Mutations in an antibody Fv designed against flagellar protein FliT

The target was flagellar protein FliT from Romboutsia lituseburensis DSM 797.

Target sequence: MNNCELYKSISVDILNLLESDNLEALEDLMSKREKILKEEEHNKEFKKTLINEGILDIDLNIKDLLSKNIEKVKEEIREHKLSQKASSSYINIVNQKINIFNTKV

Starting Fv, with heavy chain (HC) and light chain (LC) each numbered sequentially: VH: EVQLVESGGGLVKPGGSLKLSCAASGFNFRNNFMSWVRQTPEKRLEWVATIYLDGSSTYYPDSVKGRFTISRDNAKNSLYLQMSSLRSEDTAMYYCARNVLGRRPGDDTYYWGQGTSVTVSS VL: EIVLTQSPALMAASPGEKVTITCSVSLSDSTTSMFWYQQKSETSPKPWIYGTSNLASGVPVRFSGSGSGTSYSLTISSMEAEDAATYYCQQKYSGYLTFGGGTKLEIK

The two are predicted to dock like this:
């Protein structure tokens, strides 16, 4: 498999991972893409072949999907921080009264 | 089952406007590049527009550039073609075309809908 | 501007004959792949060959595609009546698509 084929295949795999929320292999795939780019940085035919295949727009969609996933995680952290603060206040009040009767199974 | 169903065609006078729709089902619409292609009464196939995955890039031939706008709504699994300043040479059957991304250069495939007819006539 | 020229525009073949349809490209580009479509009367075009030589799903093995650079072909090793149709070649450059003029293939 030449580097044009490998780069496109990896890019399609990244799109599929981002659509399925399966992010486990993402870092490895991104690193493989970056290595190929360094190997082909002076190869005009590599760039031309991939532009013909729409790789620039695939790459923009990868970046957009990554940004959306990051914003989801940030929003969940904000919600959890608010919930943790409310829970901590409630737990403090209840712990004063329950510590005497705590029987945990 | 994969389906592409075009609608919105009809008879319109020169200079008029139409908006075509393509309803997609049975596949992950947002992972597909989409195109509009038309077939003239002489049976020639002519590419009209392409839109990439989230609408970030659009492409048009000079013959329709500035008059036609391709768009998509991934939440509704729908593709659109807004046509304005219509001319008699725009008379054709308009097809929605799905580009299934292949994993290698040249391995993409294109699947077509059933078409919607547009007639531009006085 | 890329132009695809199909030849012949019209042909007929008897059952069992070998058929070859050609598609010539105005620009020499060794990185270009060819797509082929089959269209029967009153229906939309169907993918037939992609990546120059790969058969689309459901396409009989009597069909083959070949070519490179400026010359591409679709071949039927043994014509059958159901193969009568119009065949179109297509090329892609990024988001731009270009089609050939079509070849109408009839059964004798």
């Amino acid at each position: 498999m030449n580097n044009c084929e490998l780069y496109k295949s990896i890019s399609v795999d990244i799109l599929n991972l981002l659509e399925s929320d399966n992010l486990e292999a993402l870092e490895d795939l991104m690193s493989k893409r970056e290595k190929i780019l360094k190997e082909e940085e002076h190869n005009k035919e590599f760039k031309k072949t991939l532009i013909n295949e729409g790789i620039l727009d695939i790459d923009l969609n990868i970046k957009d999907l990554l940004s959306k996933n990051i914003e989801k995680v940030k929003e969940e952290i904000r919600e959890h921080k608010l919930s943790q603060k409310a829970s901590s206040s409630y737990i403090n009040i209840v712990n004063q009264k329950i510590n005497i009767f705590n029987t945990k199974v | 089952e994969v389906q592409l169903v075009e609608s919105g065609g009809g008879l319109v006078k020169p200079g008029g406007s139409l908006k075509l729709s393509c309803a997609a089902s049975g596949f992950n619409f947002r992972n597909n590049f989409m195109s509009w292609v038309r077939q003239t009464p002489e049976k020639r196939l002519e590419w009209v527009a392409t839109i990439y995955l989230d609408g970030s890039s659009t492409y048009y031939p000079d013959s329709v550039k500035g008059r036609f706008t391709i768009s998509r709504d991934n939440a509704k699994n729908s593709l659109y073609l807004q046509m304005s300043s219509l001319r008699s040479e725009d008379t054709a059957m308009y097809y929605c075309a799905r580009n299934v991304l292949g994993r290698r250069p040249g391995d993409d495939t294109y699947y077509w809908g059933q078409g919607t007819s547009v007639t531009v006539s006085s | 501007e890329i132009v695809l020229t199909q030849s012949p525009a019209l042909m007929a073949a008897s059952p069992g004959e070998k058929v070859t349809i050609t598609c010539s490209v105005s620009l020499s580009d060794s990185t270009t792949s060819m797509f082929w479509y089959q269209q029967k009367s009153e229906t939309s075009p169907k993918p037939w060959i992609y990546g120059t030589s790969n058969l689309a799903s459901g396409v009989p093995v009597r069909f083959s595609g070949s070519g490179s650079g400026t010359s591409y072909s679709l071949t039927i090793s043994s014509m059958e009546a159901e193969d009568a149709a119009t065949y179109y070649c297509q090329q892609k450059y990024s988001g731009y698509l270009t089609f050939g003029g079509g070849t109408k293939l009839e059964i004798k």

All structures and binding effects described here are model predictions, and experiments might show something different.

(1) The first candidate, HC Tyr52Pro/Leu53Tyr/Gly106Leu, ranked far lower than the starting design. In that design, Tyr52 and Leu53 of CDR-H2 lay against the target, the former on Gly54 and Asp57 and the latter on Asn61, while the backbone of Gly106 in CDR-H3 hydrogen-bonded to target Glu53. The mutant could not be placed reliably on FliT. Proline removes an aromatic surface and constrains the backbone, and the other two mutations add bulk, so any of the three could have been responsible.

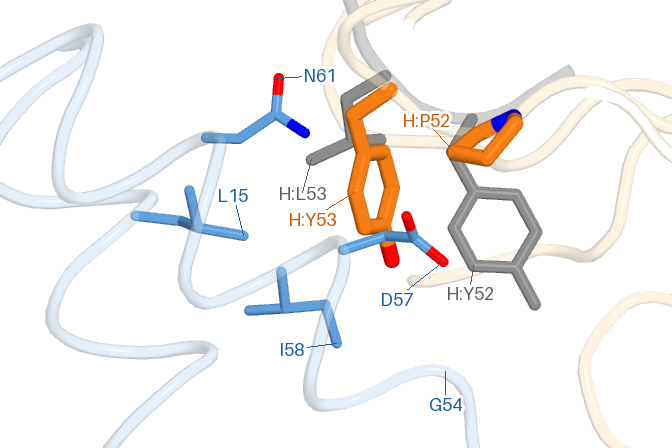
HC Tyr52Pro and Leu53Tyr superimposed on the earlier pose, with old side chains in gray, new ones in orange and target residues, including Gly54, Asp57 and Asn61, in blue. Throughout, dashed lines are the polar contacts of just the one model drawn; the discussion ignores those that don't recur across predictions.

(2) HC Gly102Ile was strongly disfavored by the calculation. This CDR-H3 glycine had formed a backbone hydrogen bond to target Lys8, and with isoleucine no dependable binding mode emerged. The loop probably approaches the helix too closely to admit a branched side chain, or needs a backbone conformation that glycine adopts more easily.

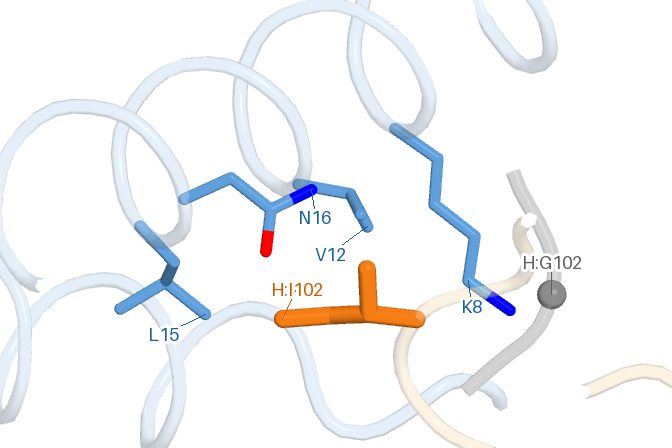
HC Gly102Ile overlaid on the earlier pose, near target Lys8, Val12, Leu15 and Asn16.

(3) LC Tyr93Leu, in CDR-L3, was predicted to be harmless but no improvement. The tyrosine had rested on target Asn52, which leucine only grazed, and elsewhere HC Arg30 gained a salt bridge to target Glu19. Either the aromatic contact contributed little or the new ion pair offset its loss. The starting design was retained.

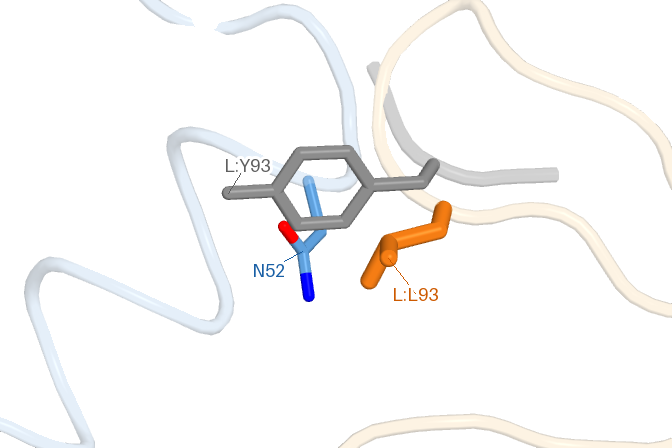
LC Tyr93Leu beside target Asn52.

(4) HC Leu101Trp/Arg103Thr with LC Thr31Arg came out far behind in the prediction. In CDR-H3, Leu101 had made a hydrophobic contact with target Ile58. Arg103 had packed against target Ser9 and Val12, shared a backbone hydrogen bond with Ser9 and formed a salt bridge with Asp13. LC Thr31, in CDR-L1, had only skirted target Glu45, Thr49 and Asn52. The candidate's placement was too uncertain to assign new contacts. Crowding by tryptophan and loss of the arginine's charge are both plausible causes, but the three mutations could not be separated.

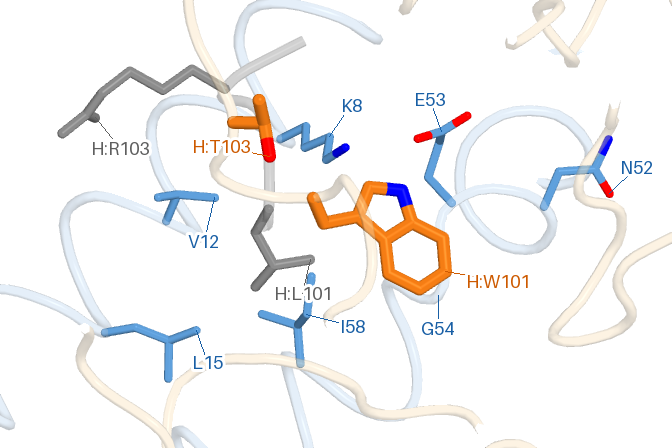
HC Leu101Trp and Arg103Thr superimposed on the earlier pose, with target residues including Lys8, Val12 and Ile58.

(5) On its own, HC Arg103Leu was expected to reduce affinity sharply, and it left the Fv without a well-defined position on the target. Leucine could in principle pack against target Val12, but it cannot pair with Asp13. Since the threonine in the previous candidate was also shorter and uncharged, the position appeared to need arginine's reach and positive charge.

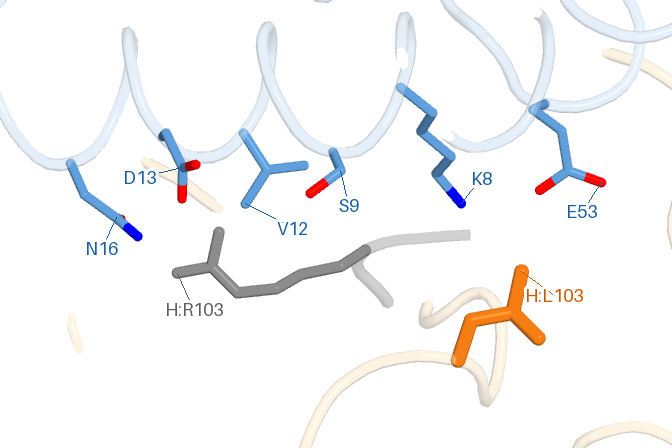
HC Arg103Leu overlaid on the earlier pose, near target Ser9, Val12 and Asp13.

(6) HC Asp54Ser ranked higher than the starting design and became the best design so far. The CDR-H2 aspartate had sat close to the like charge of target Asp64, whereas the serine hydrogen-bonded through its backbone to target Asp57. A small, neutral residue presumably suited this acidic surface by relieving repulsion. Other contacts shifted too: HC Asn28 settled against target Glu19 and LC Thr31 against target Thr49, while LC Ser94 lost its backbone hydrogen bond with target Asn52.

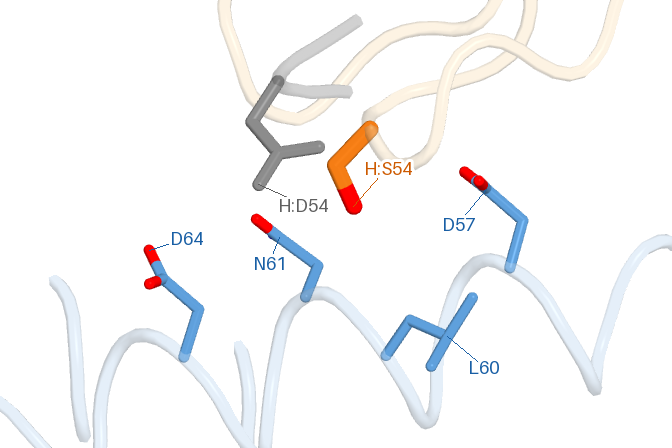
HC Asp54Ser with target Asp57, Leu60, Asn61 and Asp64.

(7) The calculation weighed heavily against HC Ser57His/Gly102Asp with LC Ser30His, relative to the Asp54Ser design. Both serines had been peripheral, HC Ser57 just reaching target Asp57 and LC Ser30 just reaching target Glu45, while HC Gly102 had hydrogen-bonded to target Lys8. No convincing complex was obtained. Although aspartate might seem a natural partner for that lysine, the result echoed Gly102Ile and was consistent with a lack of room for a side chain. The histidines may also have contributed.

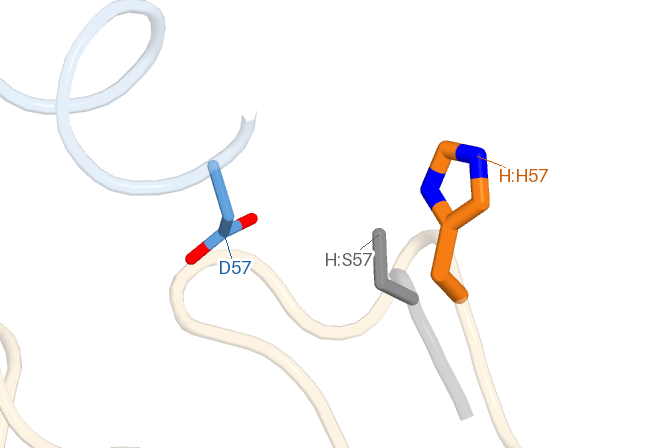
HC Ser57His superimposed on the earlier pose, next to target Asp57.

(8) HC Thr109Arg left the predicted affinity essentially unchanged. Neither threonine nor arginine at this CDR-H3 position made a lasting contact with FliT, so the added charge apparently had no partner to engage. The mutation was not kept.

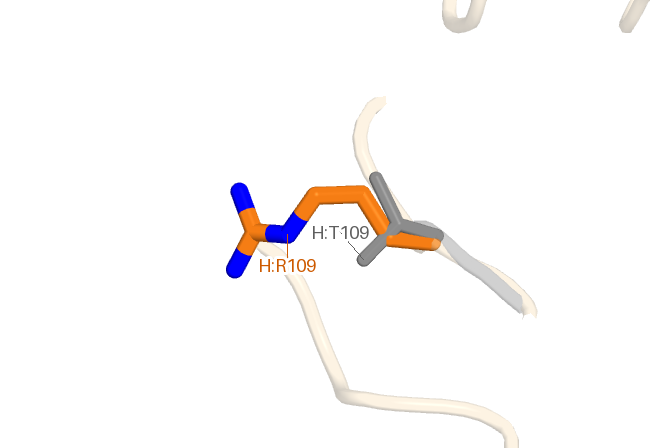
HC Thr109Arg, with no target residue near enough to be shown.

(9) HC Pro105Arg was predicted to be harmful. The CDR-H3 proline had nestled against target Cys4, Glu5, Thr49 and Glu53. Arginine kept the packing on the two glutamates and added a salt bridge to Glu53, but gave up Cys4 and Thr49. Its neighbors were also disturbed: HC Arg104 moved from target Glu5 to Met1 and lost its backbone hydrogen bond to Lys8, and HC Gly106 lost its bond to Glu53. New packing of LC Ser94 on target Asn52 did not make up the difference. The compact, rigid proline probably held the loop in a shape worth more than the added ion pair.

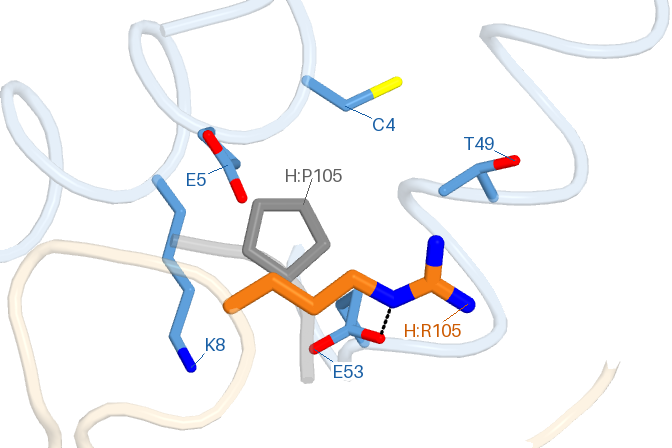
HC Pro105Arg among target Cys4, Glu5, Lys8, Thr49 and Glu53.

(10) HC Tyr52Trp/Arg104Lys with LC Thr31Ser was expected to enhance affinity, and all three mutations were carried forward into the best design so far. Trp52 covered target Gly54 and Asp57 as tyrosine had, and Lys104 preserved both the packing on target Glu5 and the backbone hydrogen bond to Lys8. LC Ser31 touched target Thr49 more lightly than threonine had, while HC Arg103 gained a hydrogen bond to the backbone of target Ser9. A broader ring may fit well over the surface that a glycine leaves exposed on a helix, but no single mutation could be credited.

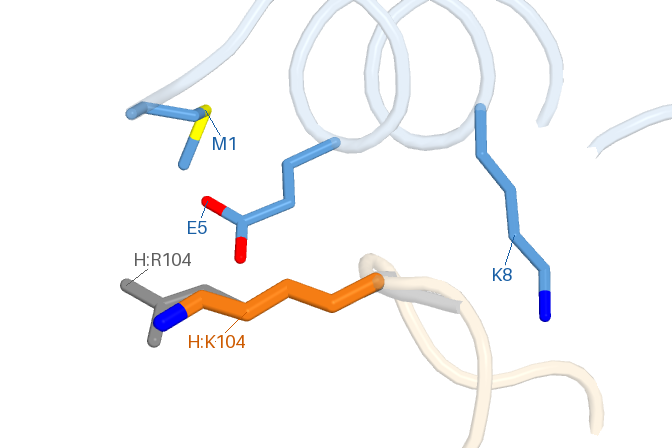
HC Arg104Lys with target Met1, Glu5 and Lys8.

(11) Against this new reference, HC Leu53Gly ranked lower. The leucine had packed on target Ile58 and Asn61 and hydrogen-bonded through its backbone to Asp57, whereas glycine kept no persistent contact. HC Phe33 also shifted from target Ile58 to Asp57, and HC Arg103 lost its newly acquired hydrogen bond. Removing the side chain likely weakened the hydrophobic cluster around Ile58 and loosened CDR-H2.

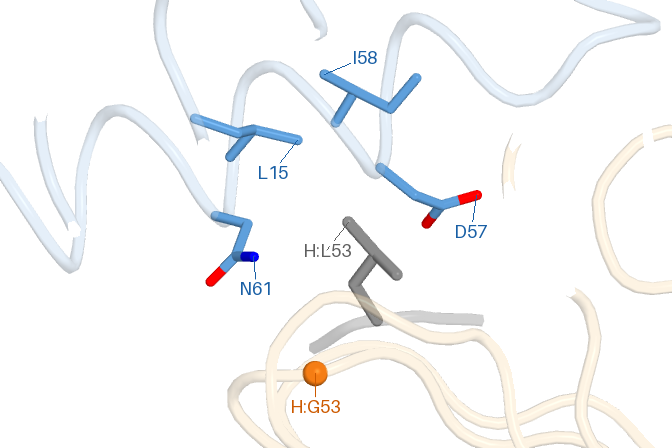
HC Leu53Gly near target Leu15, Asp57, Ile58 and Asn61.

(12) HC Lys104Asn/Asp108Gln with LC Ser94Asp fell well behind in the prediction and gave no trustworthy pose. Lys104 had contacted target Glu5 and Lys8. Asp108, also in CDR-H3, had formed a salt bridge with target Lys8 despite lying near the like charge of Glu53, and LC Ser94 had only brushed target Asn52. Neutralizing the two HC residues may have cost more in charge complementarity than it saved in repulsion, although the new LC aspartate could also have been at fault.

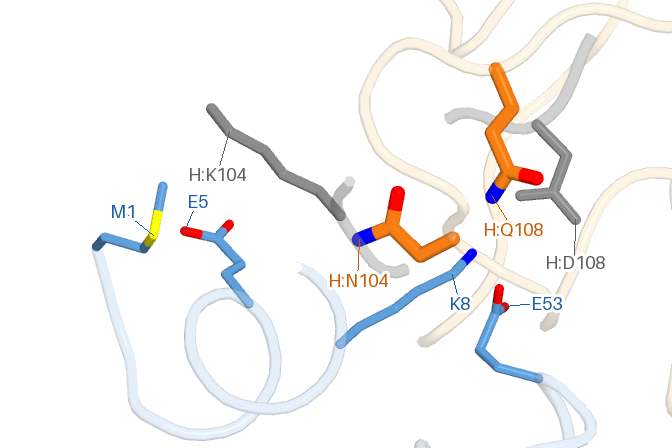
HC Lys104Asn and Asp108Gln overlaid on the earlier pose, with target Met1, Glu5, Lys8 and Glu53.

(13) LC Ser94Pro was predicted to be markedly harmful. In place of the serine's glancing contact with target Asn52, proline packed on target Ile51, and HC Arg103 gained packing on target Val12. These contacts did not explain the outcome. Proline may have strained CDR-L3, though this remained conjecture.

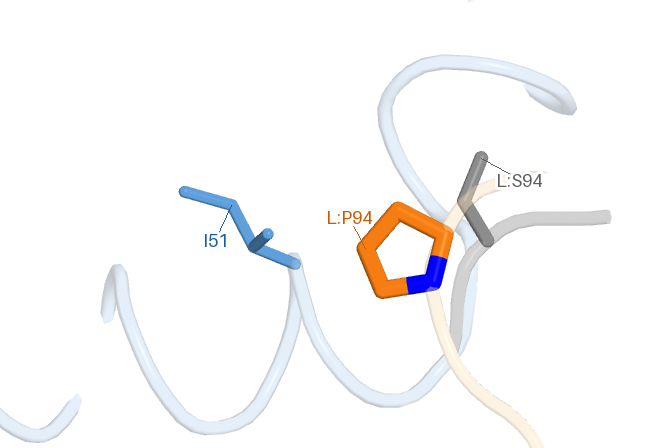
LC Ser94Pro beside target Ile51, with the earlier binder superimposed on the new pose.

(14) HC Asn99Glu was favored by the calculation and was adopted into the best design so far. Neither residue at this position, at the base of CDR-H3, touched the target consistently, so direct contacts offered no explanation. An indirect effect on loop conformation or charge balance was possible.

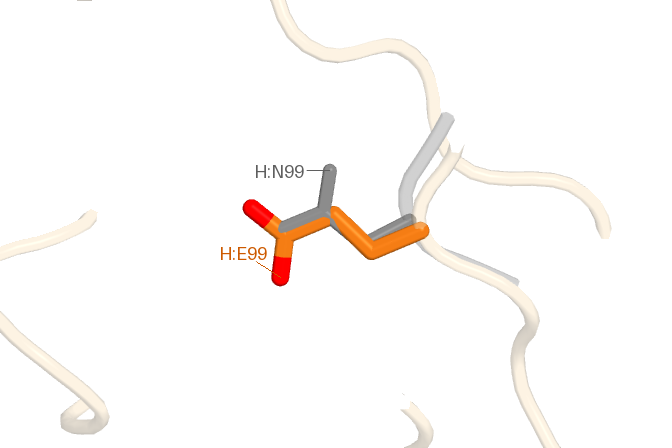
HC Asn99Glu, with no target residue within drawing range.

(15) HC Gly106Thr ranked far lower than the Asn99Glu design. The glycine's backbone had hydrogen-bonded to target Glu53, and with threonine the binding mode became indeterminate. This mutation alone reproduced the outcome of the first candidate, which had carried leucine here, suggesting that the turn after HC Pro105 depends on glycine's small size or flexibility.

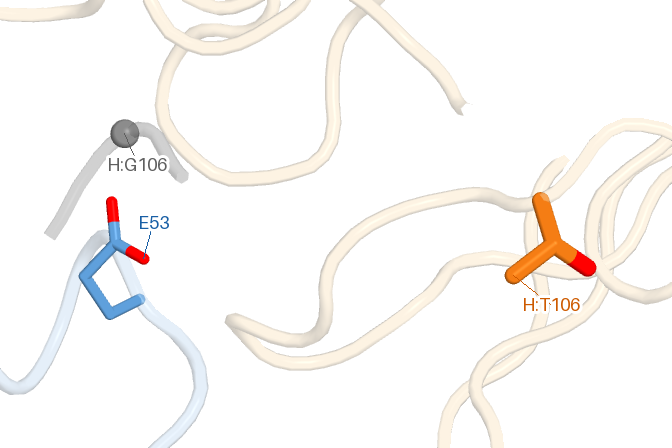
HC Gly106Thr superimposed on the earlier pose, next to target Glu53.

The best design overall was candidate 14, which carried HC Tyr52Trp/Asp54Ser/Asn99Glu/Arg104Lys and LC Thr31Ser. It came out far ahead of the starting design in the prediction, although its modelled interface was only moderately confident.

Final sequence: VH: EVQLVESGGGLVKPGGSLKLSCAASGFNFRNNFMSWVRQTPEKRLEWVATIWLSGSSTYYPDSVKGRFTISRDNAKNSLYLQMSSLRSEDTAMYYCAREVLGRKPGDDTYYWGQGTSVTVSS VL: EIVLTQSPALMAASPGEKVTITCSVSLSDSSTSMFWYQQKSETSPKPWIYGTSNLASGVPVRFSGSGSGTSYSLTISSMEAEDAATYYCQQKYSGYLTFGGGTKLEIK

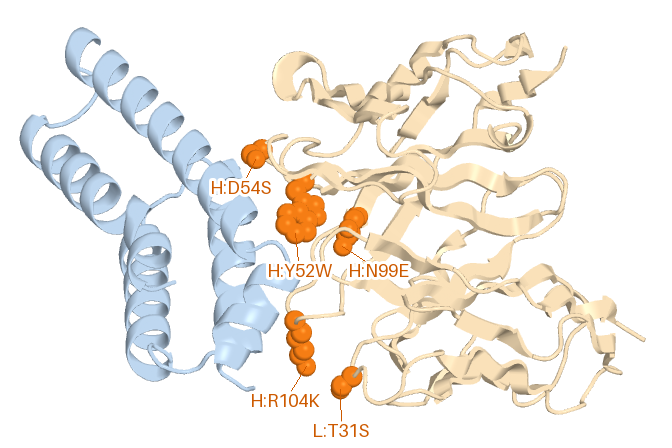
The final complex, with the target in pale blue, the binder in pale orange and side chains that differ from the start as orange spheres.

For FliT, the predictions favored an interface carried mainly by the heavy chain. In CDR-H3, they favored glycine at positions 102 and 106, whose backbones bonded to target Lys8 and Glu53, arginine at 103 to reach target Asp13, and proline at 105 to fit against target Cys4 and Thr49. A basic residue at 104 beside target Glu5 and an aspartate at 108 paired with target Lys8 accompanied every improvement, though neither was tested alone. The same was true of Leu101, on target Ile58. Glutamate was preferred to asparagine at 99 without an evident contact.

In CDR-H2, the favored pattern was an aromatic residue at 52 over target Gly54, leucine at 53 against target Ile58, and a small, neutral, polar residue at 54 near target Asp57 and Asp64. CDR-H1 supported the final model through HC Phe33 on target Ile58 and a salt bridge from HC Arg30 to target Asp64, but was never varied. HC 109 and LC 93 each tolerated the substitution tried. The calculations argued against adding side chains at the two CDR-H3 glycines, removing the charge at HC 103, trading HC Pro105 for a salt bridge, truncating HC Leu53, keeping an acid at HC 54, or placing proline at LC 94.